The starting design is a helical minibinder of 73 residues, directed at anaphase-promoting complex subunit 10. Its modelled position on the target is uncertain. All structures and changes in binding described here come from computation, not experiment.

Target sequence: MQQDEDEGERREIGKLAVWSVSSAKPGNGVDLLRDASLETYWQSDGAQPHLVNIQFQKKVRLQLLAIYVDFKLDESYTPNKISVRTGNSFYDLREIKMVELAEPVGWVKVSLCPTDSKEYLRAFLVQLAVLSNHQNGRDTHIRQIKIYGPRQNAVIGHPFCFNTIDFSMRSSVR

Starting binder sequence: QDEDEERFIEFLINAIVEQMRYIKEQNPGLSDEEIFEAAYQNHGSSFKQLAEIFGLSPEEFDEIAERIKERFQ

The two are predicted to dock like this:
Amino acid sequence: MQQDEDEGERREIGKLAVWSVSSAKPGNGVDLLRDASLETYWQSDGAQPHLVNIQFQKKVRLQLLAIYVDFKLDESYTPNKISVRTGNSFYDLREIKMVELAEPVGWVKVSLCPTDSKEYLRAFLVQLAVLSNHQNGRDTHIRQIKIYGPRQNAVIGHPFCFNTIDFSMRSSVR
Amino acid sequence: QDEDEERFIEFLINAIVEQMRYIKEQNPGLSDEEIFEAAYQNHGSSFKQLAEIFGLSPEEFDEIAERIKERFQ
């Protein structure tokens, strides 16, 4: 594993999730959120809000959501207001964070820790919603997304220990 | 190993079916085939991850797609 998947007290857990989006322009699909390239992007192709869904097989402890955006390159496709929701399914999502972005360039880090507790939030599903873009743009670009939990994620407790490639996964995919 | 593969496949199937139900609720005019295609298109990385982890053939992907359609109904 070469990316920013493990840093200090947190572990990048996006590999443990099924990723989907509400819409995508052909050629700019959900895969580009995770392809380790800052030159590519997922582009929505539908109605606002634009959604990225991150669904885990088991409840995970959530620490940080990081998205890479670049207002200098993407202009009106750049998110300016995002909502992060969590829940057990699409039907019980609750917003845990609302963030406004002022001409962002680079990694935007959104803490997922509750404001009135220091216990980590636990969820099966995390949804990033792009509510609006800069300059009243309709469709959005996000170039990468990473999601982190603490190194000892109690939901995974004893995760599957055999990964054909790399579950102790300091190695790339597998 | 087969146990782990089947567990991941079941997890993927359920996630896609859940999204298909969500898409149907938000878009009641779509056919089941349109709903499946939209959900499939929007889960590209999940299918890619599955293929990379378990070395699945195209025939095995087709079998998973049929299981998804059956469970959605």
């Amino acid at each position: 594993m070469q990316q920013d998947e493990d840093e200090g007290e947190r572990r990048e857990i996006g590999k443990l999730a099924v990723w989907s989006v509400s819409s995508a322009k052909p050629g700019n699909g959900v895969d580009l959120l995770r392809d380790a390239s800052l030159e590519t992007y997922w582009q929505s192709d539908g109605a606002q809000p634009h959604l990225v869904n991150i669904q885990f097989q088991k409840k995970v402890r959530l620490q940080l959501l990081a998205i890479y955006v670049d207002f200098k390159l993407d202009e009106s496709y750049t998110p300016n207001k995002i909502s992060v929701r969590t829940g057990n399914s699409f039907y019980d999502l609750r917003e845990i964070k609302m963030v406004e972005l002022a001409e962002p360039v680079g990694w935007v880090k959104v803490s997922l820790c509750p404001t009135d507790s220091k216990e980590y939030l636990r969820a099966f599903l995390v949804q990033l919603a792009v509510l609006s873009n800069h300059q009243n743009g309709r469709d959005t670009h996000i170039r990468q997304i990473k999601i982190y939990g603490p190194r000892q994620n109690a939901v995974i407790g004893h995760p599957f220990c055999f990964n054909t490639i790399d579950f102790s996964m300091r190695s790339s995919v597998r | 190993q087969d146990e782990d593969e089947e567990r991941f496949i079941e997890f993927l199937i359920n996630a896609i079916v859940e999204q298909m139900r969500y898409i149907k609720e938000q878009n009641p005019g779509l056919s089941d085939e349109e709903i499946f295609e939209a959900a499939y298109q929007n889960h590209g990385s999940s299918f890619k991850q599955l293929a990379e982890i378990f070395g699945l053939s195209p025939e095995e992907f087709d079998e998973i797609a049929e299981r998804i359609k059956e469970r959605f109904q």

Each trial edits the baseline, which is the best design up to that point.

## Trial 1: E18W and S46E

Binder E18 lies in helix 1 and S46 in helix 3, and neither has assignable contacts yet. With E18W and S46E, predicted affinity decreases. The binder's placement remains unresolved, so contacts cannot explain the loss.

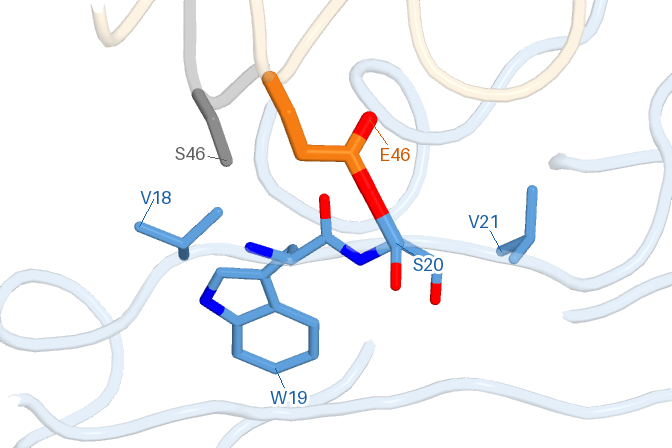
S46E near target V18, W19, S20 and V21, with the old side chain gray, the new one orange and target residues blue. Here and below, any dashes link polar atoms that lie close in one sampled model; some don't hold up in repeat predictions, and the text doesn't count them.

## Trial 2: Y22I and N27T

Y22I puts a branched hydrocarbon in place of an aromatic ring in helix 1, and N27T alters the following loop. Neither old residue has known partners. Predicted binding is stronger, and both edits enter the baseline. The binder now takes a defined position, although neither new residue holds a consistent contact, so the benefit may be indirect.

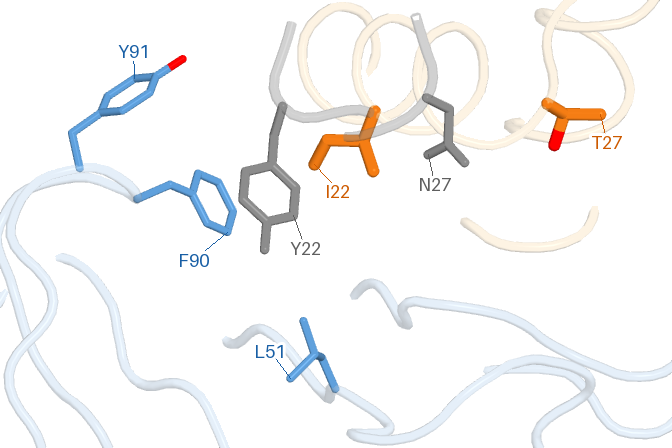
Y22I and N27T with target L51, F90 and Y91.

## Trial 3: Q19W and N42W

Binder Q19, in helix 1, hydrogen-bonds to the backbone of target V21. N42, in helix 2, grazes target V21, A24 and V30. When both become tryptophan, the predicted effect is negative. The binder loses its defined placement, perhaps because the large rings crowd a close approach to the target backbone.

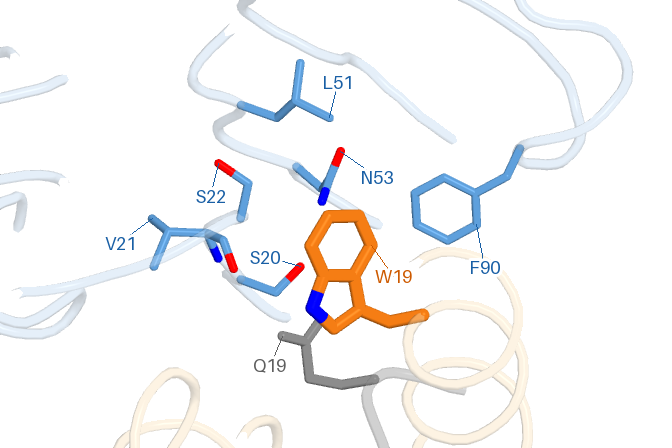
Q19W with target S20, V21, S22, L51, N53 and F90.

## Trial 4: F11L and K48R

F11L replaces a helix 1 ring that rests against target V18, Q55, F56 and Q57. K48R changes the helix 3 lysine that forms a salt bridge with target D31. Predicted affinity is lower, and the arrangement of the complex becomes uncertain. Arginine keeps the positive charge, so the lost ring is a plausible cause, but the edits are not tested separately.

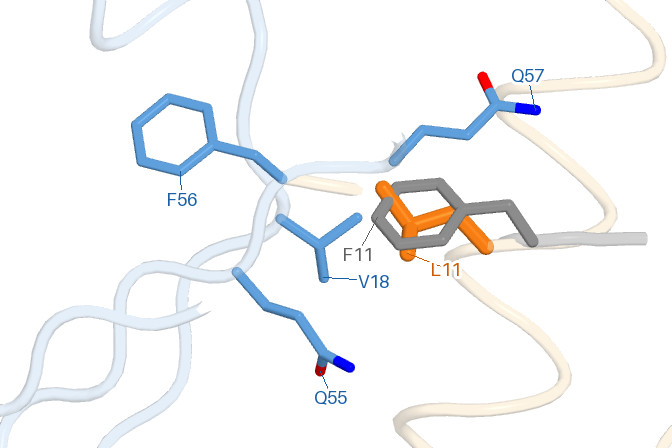
F11L beside target V18, Q55, F56 and Q57.

## Trial 5: N42W and S45Y

N42W is now paired with S45Y, at a helix 3 serine that brushes target W19, V30 and D31. Binder N42 is similarly light on target V21, A24 and V30. Predicted binding is reduced, and no reliable placement emerges. Light contact need not mean spare room, and these sites may be too tight for aromatic rings.

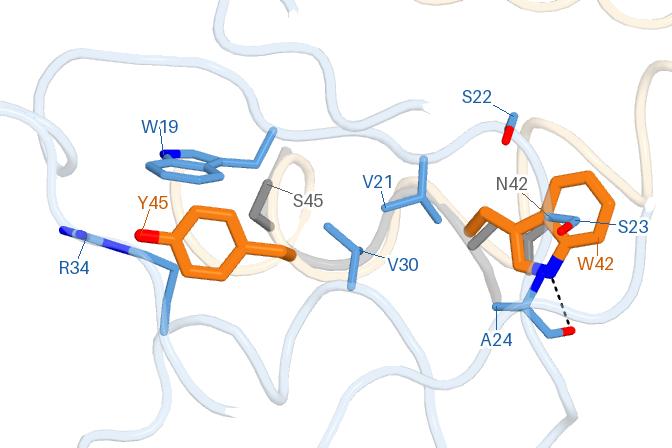
N42W and S45Y among target W19, V21, S22, S23, A24, V30 and R34.

## Trial 6: F8L and F11I

Both edits trade helix 1 phenylalanines for aliphatic residues. Binder F8 only skims target Q57, while F11 covers target V18, Q55, F56 and Q57. Predicted affinity decreases sharply, and the binder no longer settles in place. Together with trial 4, this suggests that hydrophobicity alone cannot replace a broad, flat ring at position 11, though F8L may share the blame.

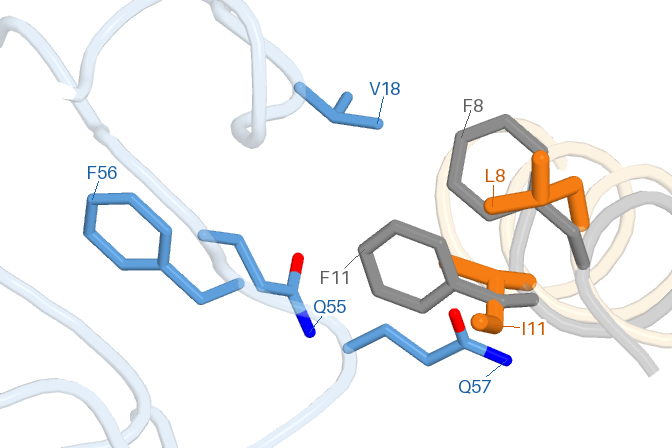
F11I and F8L, laid onto the earlier design's pose, with target V18, Q55, F56 and Q57.

## Trial 7: E18D and N42D

E18D shortens the acid that lies against target F90. N42D adds a charge where the asparagine lightly meets target V21, A24 and V30. Predicted binding is essentially unchanged, and the baseline stays. Binder D18 still reaches target F90, and D42 just reaches target A24. Binder Q19 gains contact with target S20, while binder H43 moves from that serine to target S23. These conservative swaps seem merely to redistribute contacts.

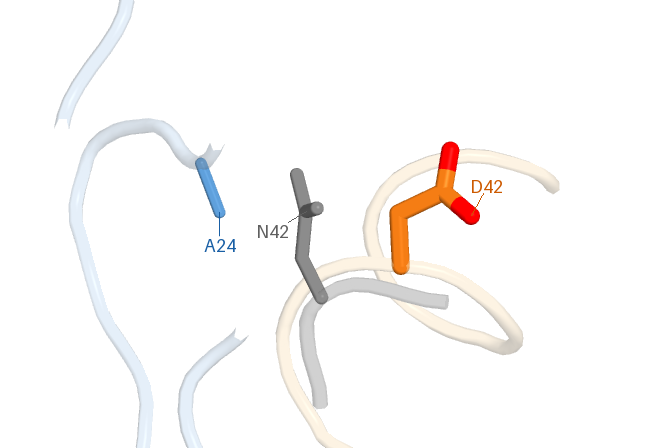
N42D next to target A24.

## Trial 8: Q19E and Q49S

Both binder glutamines hydrogen-bond to the target backbone, Q19 at V21 and Q49, from helix 3, at K15. With Q19E and Q49S, predicted binding is weaker and the binder's position is unclear. Glutamate lacks the amide hydrogen-bond donor and serine has less reach, so either bond could be lost.

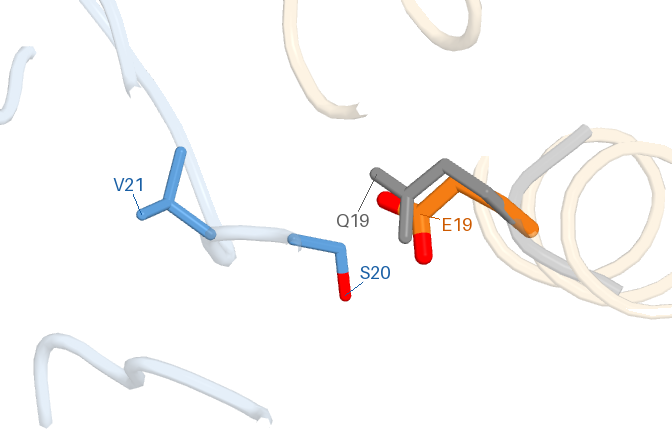
Q19E with target S20 and V21.

## Trial 9: F8Y and R21L

F8Y adds a hydroxyl to the ring that skims target Q57. R21L replaces a helix 1 arginine that hydrogen-bonds to target Y91. The predicted effect is strongly negative, and the complex has no dependable geometry. Leucine cannot make the arginine's bond, though the change at position 8 may matter as much.

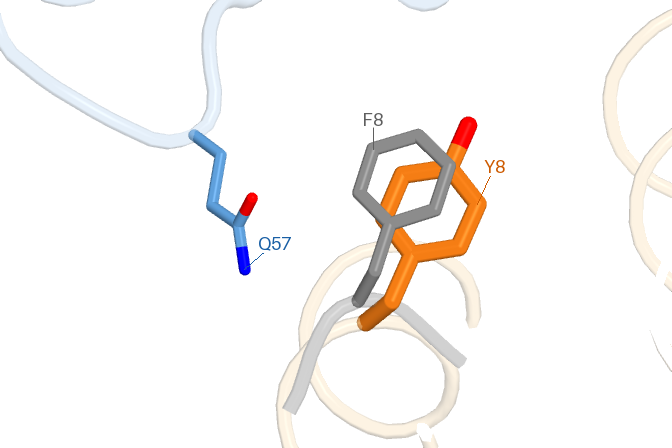
F8Y near target Q57.

## Trial 10: Q26H and F54Y

Binder Q26, at the end of helix 1, makes only glancing contact with target S22, and F54 in helix 3 has no regular partner. With Q26H and F54Y, predicted affinity is much higher, and both are carried forward.

Binder H26 nestles against target S22, A47 and L51. It forms a backbone-to-backbone hydrogen bond with target A47 and also bonds to the backbone of target P49. A compact, polar ring seems well suited to this mix of nonpolar side chains and exposed backbone. Binder Y54 makes no lasting contact, so the histidine is the likelier contributor, although it is not tested alone.

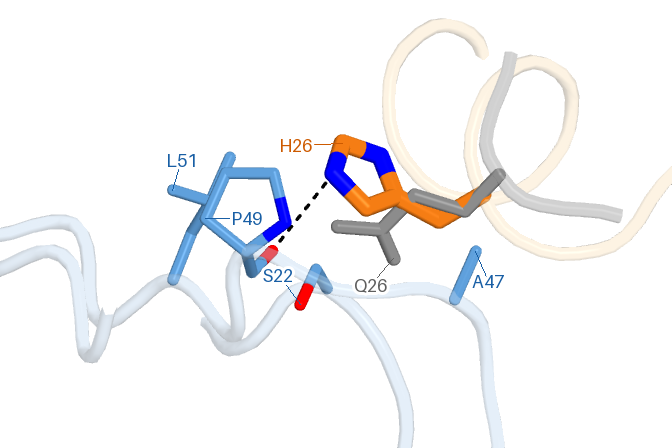
Q26H with target S22, A47, P49 and L51, the old binder laid onto the new pose.

## Trial 11: R7E and D62Q

R7E reverses the charge of a helix 1 residue that grazes target Q57. D62Q neutralizes a helix 4 residue with no persistent target contact. Predicted binding is greatly reduced. Binder E7 still grazes target Q57 and Q62 stays unengaged, while binder H26 loses touch with target S22. These small contact changes do not explain so large a drop.

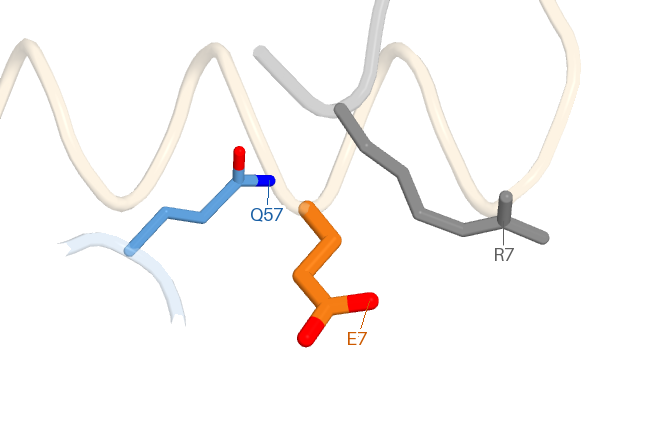
R7E beside target Q57.

## Trial 12: E18Y and S45N

Binder E18 rests on target F90, and S45 hydrogen-bonds to the backbone of target W19, partly through its own backbone. After E18Y and S45N, predicted affinity is far lower.

The binder shifts. Its Y18 still meets target F90, but N45 now touches and bonds to target D31 instead of W19. Binder F11 leaves target V18 and F56 for target F124, and binder I22 loses target S22. New contacts from binder A15 to target F90 and binder Y54 to target Q57 apparently do not compensate. A residue larger than serine may disrupt the backbone pairing.

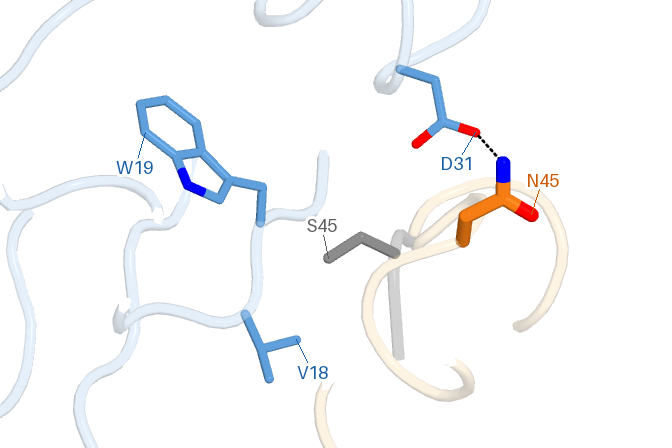
S45N with target V18, W19 and D31.

## Trial 13: E18L and R21K

E18L removes the charge lying against target F90, and R21K alters the arginine that now just reaches target Y91. Predicted binding is much weaker. Binder L18 keeps the contact with target F90, while K21 has no consistent partner. Despite its aromatic rings, this patch may prefer an acid at position 18, since only the trial with aspartate there avoids a loss. Arginine's reach may also matter.

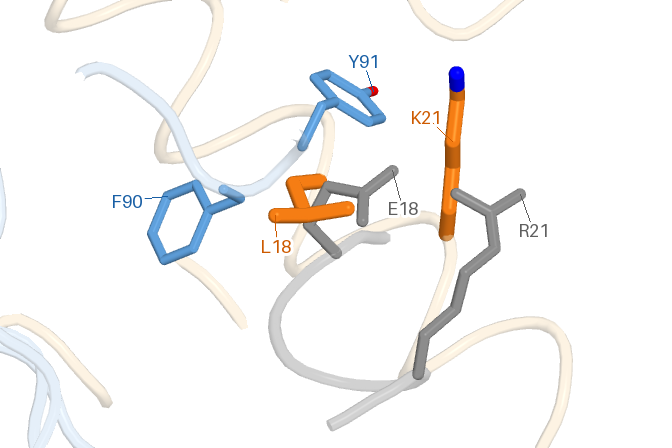
E18L and R21K with target F90 and Y91.

## Trial 14: F8Y and Q49D

F8Y, at the ring skimming target Q57, is combined with Q49D, at a glutamine that now brushes target A17 and V18. Predicted affinity decreases steeply. Binder Y8 lightly touches target V18 and Q57, and D49 loses steady contact. A short, charged side chain may suit that nonpolar spot poorly, but the contacts account for little of the effect.

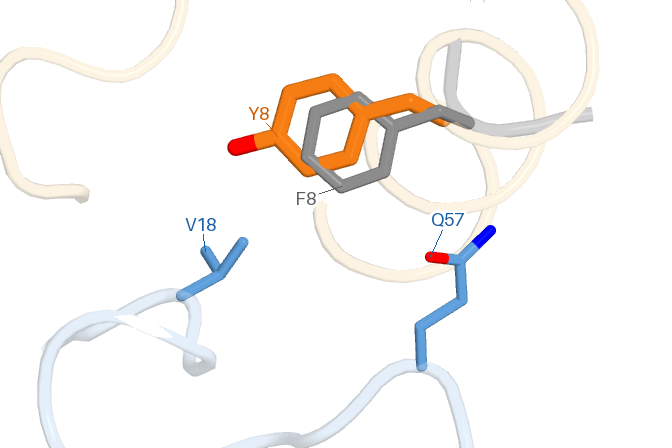
F8Y with target V18 and Q57.

## Trial 15: N42D and S46A

In this baseline, binder N42 lies against target G29 and pairs its backbone with that of target V30, while S46 grazes target V18. With N42D and S46A, predicted binding is improved, and both edits are kept.

Binder D42 retains those contacts, adds target P26 and hydrogen-bonds to the backbone of target G27. Binder A46 sits more fully against target V18. A carboxylate can accept bonds from exposed loop amides, and a methyl group suits valine, so both edits may help. N42D brought no gain in trial 7, with a different partner edit and baseline.

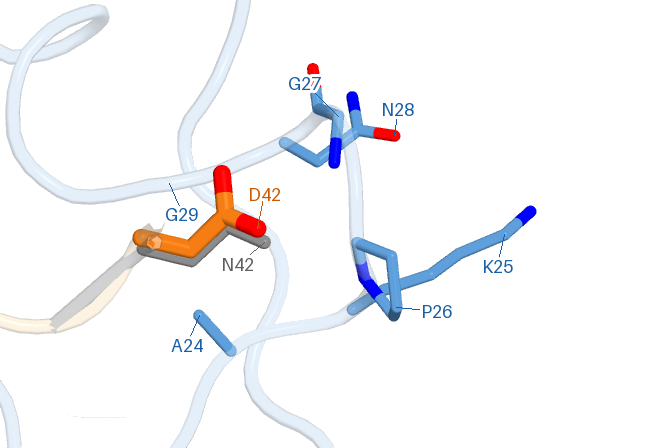
N42D along target A24, K25, P26, G27, N28 and G29.

## Trial 16: F8D and G44K

F8D puts an acid where the ring skims target Q57. G44K adds a long side chain to a loop glycine that brushes target W19, S20 and V30. The predicted effect is large and negative.

Binder D8 hydrogen-bonds to target Q57, K44 finds no stable partner, and the binder shifts. Binder D42 loses target G29, and the backbone pairings of binder D42 and H43 with target V30 and V21 break. Gains from binder Q19, D42 and H43 to target V21, V30 and V18, respectively, seem a poor exchange.

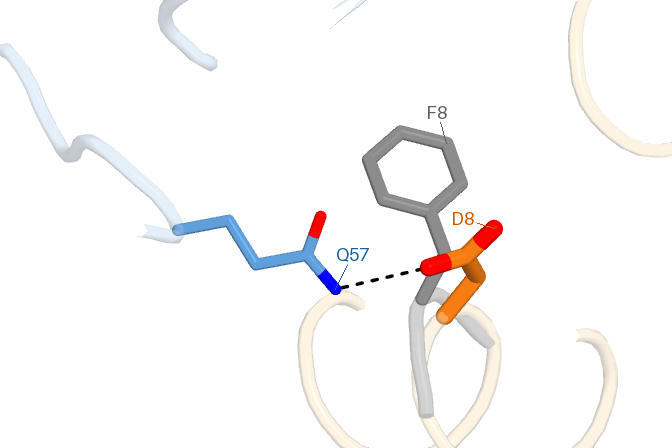
F8D next to target Q57.

## Trial 17: F8D and Y40A

Here F8D removes the ring near target Q57, and Y40A trims a helix 2 tyrosine with no regular target contact. Predicted affinity is much lower, and the binder cannot be placed reliably. Since neither ring does much at the interface, they may instead support the binder's fold.

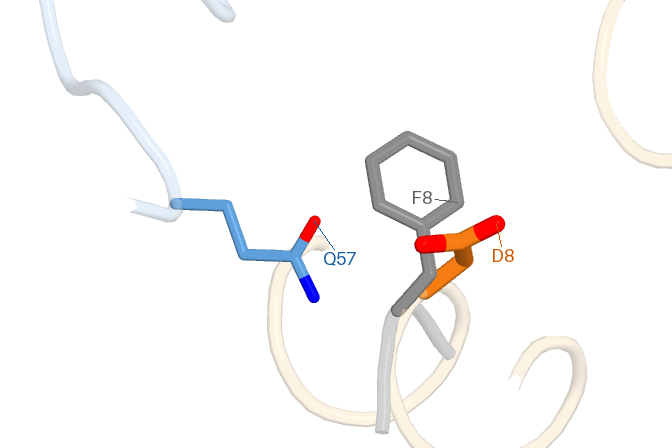
F8D and target Q57, with the variant laid onto the earlier design's pose.

## Trial 18: F8D and I53K

The ring skimming target Q57 again becomes aspartate, while I53K charges a helix 3 residue that has no lasting target contact. Predicted binding is far weaker. Binder D8 bonds to target Q57, binder Q19 bonds to the backbone of target V21, and K53 remains unengaged. Binder D42 and H43 lose the same contacts as in trial 16, even with G44 intact. This points to the shared F8D, possibly acting through the binder's shape.

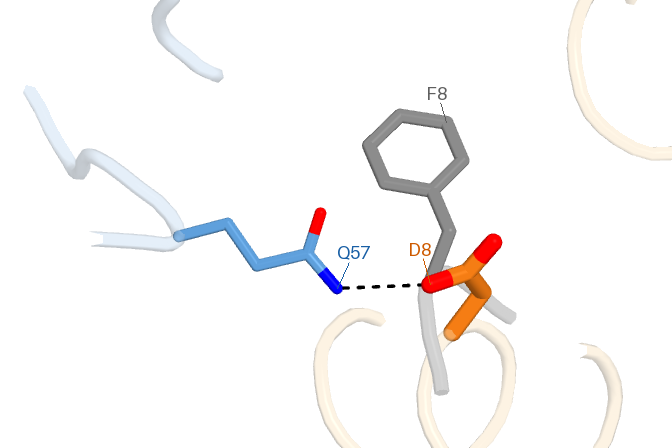
F8D with target Q57.

## The best design

The best design comes from trial 15 and carries Y22I, Q26H, N27T, N42D, S46A and F54Y. Its predicted binding is much stronger than the starting design's, and its interface is modelled with confidence.

Final binder sequence: QDEDEERFIEFLINAIVEQMRIIKEHTPGLSDEEIFEAAYQDHGSAFKQLAEIYGLSPEEFDEIAERIKERFQ

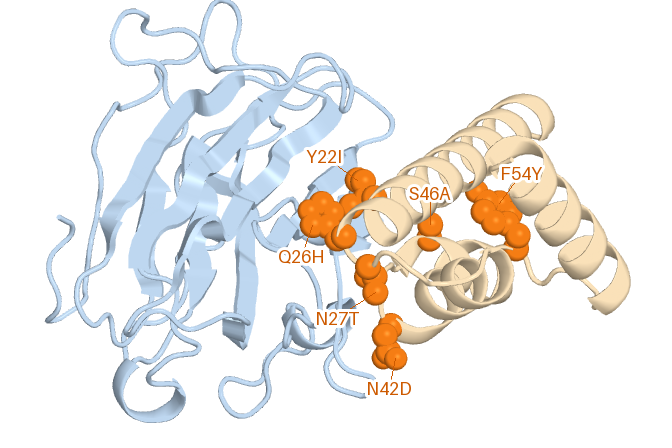
The whole final complex, with the target pale blue, the binder pale orange and side chains that differ from the start as orange spheres.

## What the target wants

Along binder helix 1, the predictions favor phenylalanine at 11 over target V18 and Q55 to Q57, and an acid at 18, where glutamate meets target F90 and hydrogen-bonds to Y91. They also favor glutamine at 19 against target S20, isoleucine at 22 against target S22 and F90, and histidine at 26 by target A47, P49 and L51.

The other anchor depends on close backbone contact. Binder D42, H43 and S45 pair with the backbones of target V30, V21 and W19, respectively. The predictions favor aspartate at 42, small residues at 44 to 46, and lysine at 48 for the salt bridge to target D31.

They disfavor bulk at binder positions 19, 42, 44 and 45, aliphatic replacements at 11, and loss of the acid at 18. Lightly touching residues are not safely expendable either: every trial changing binder F8, R7, R21 or Q49 lowers predicted affinity. Because all edits come in pairs, each single-position preference remains an inference.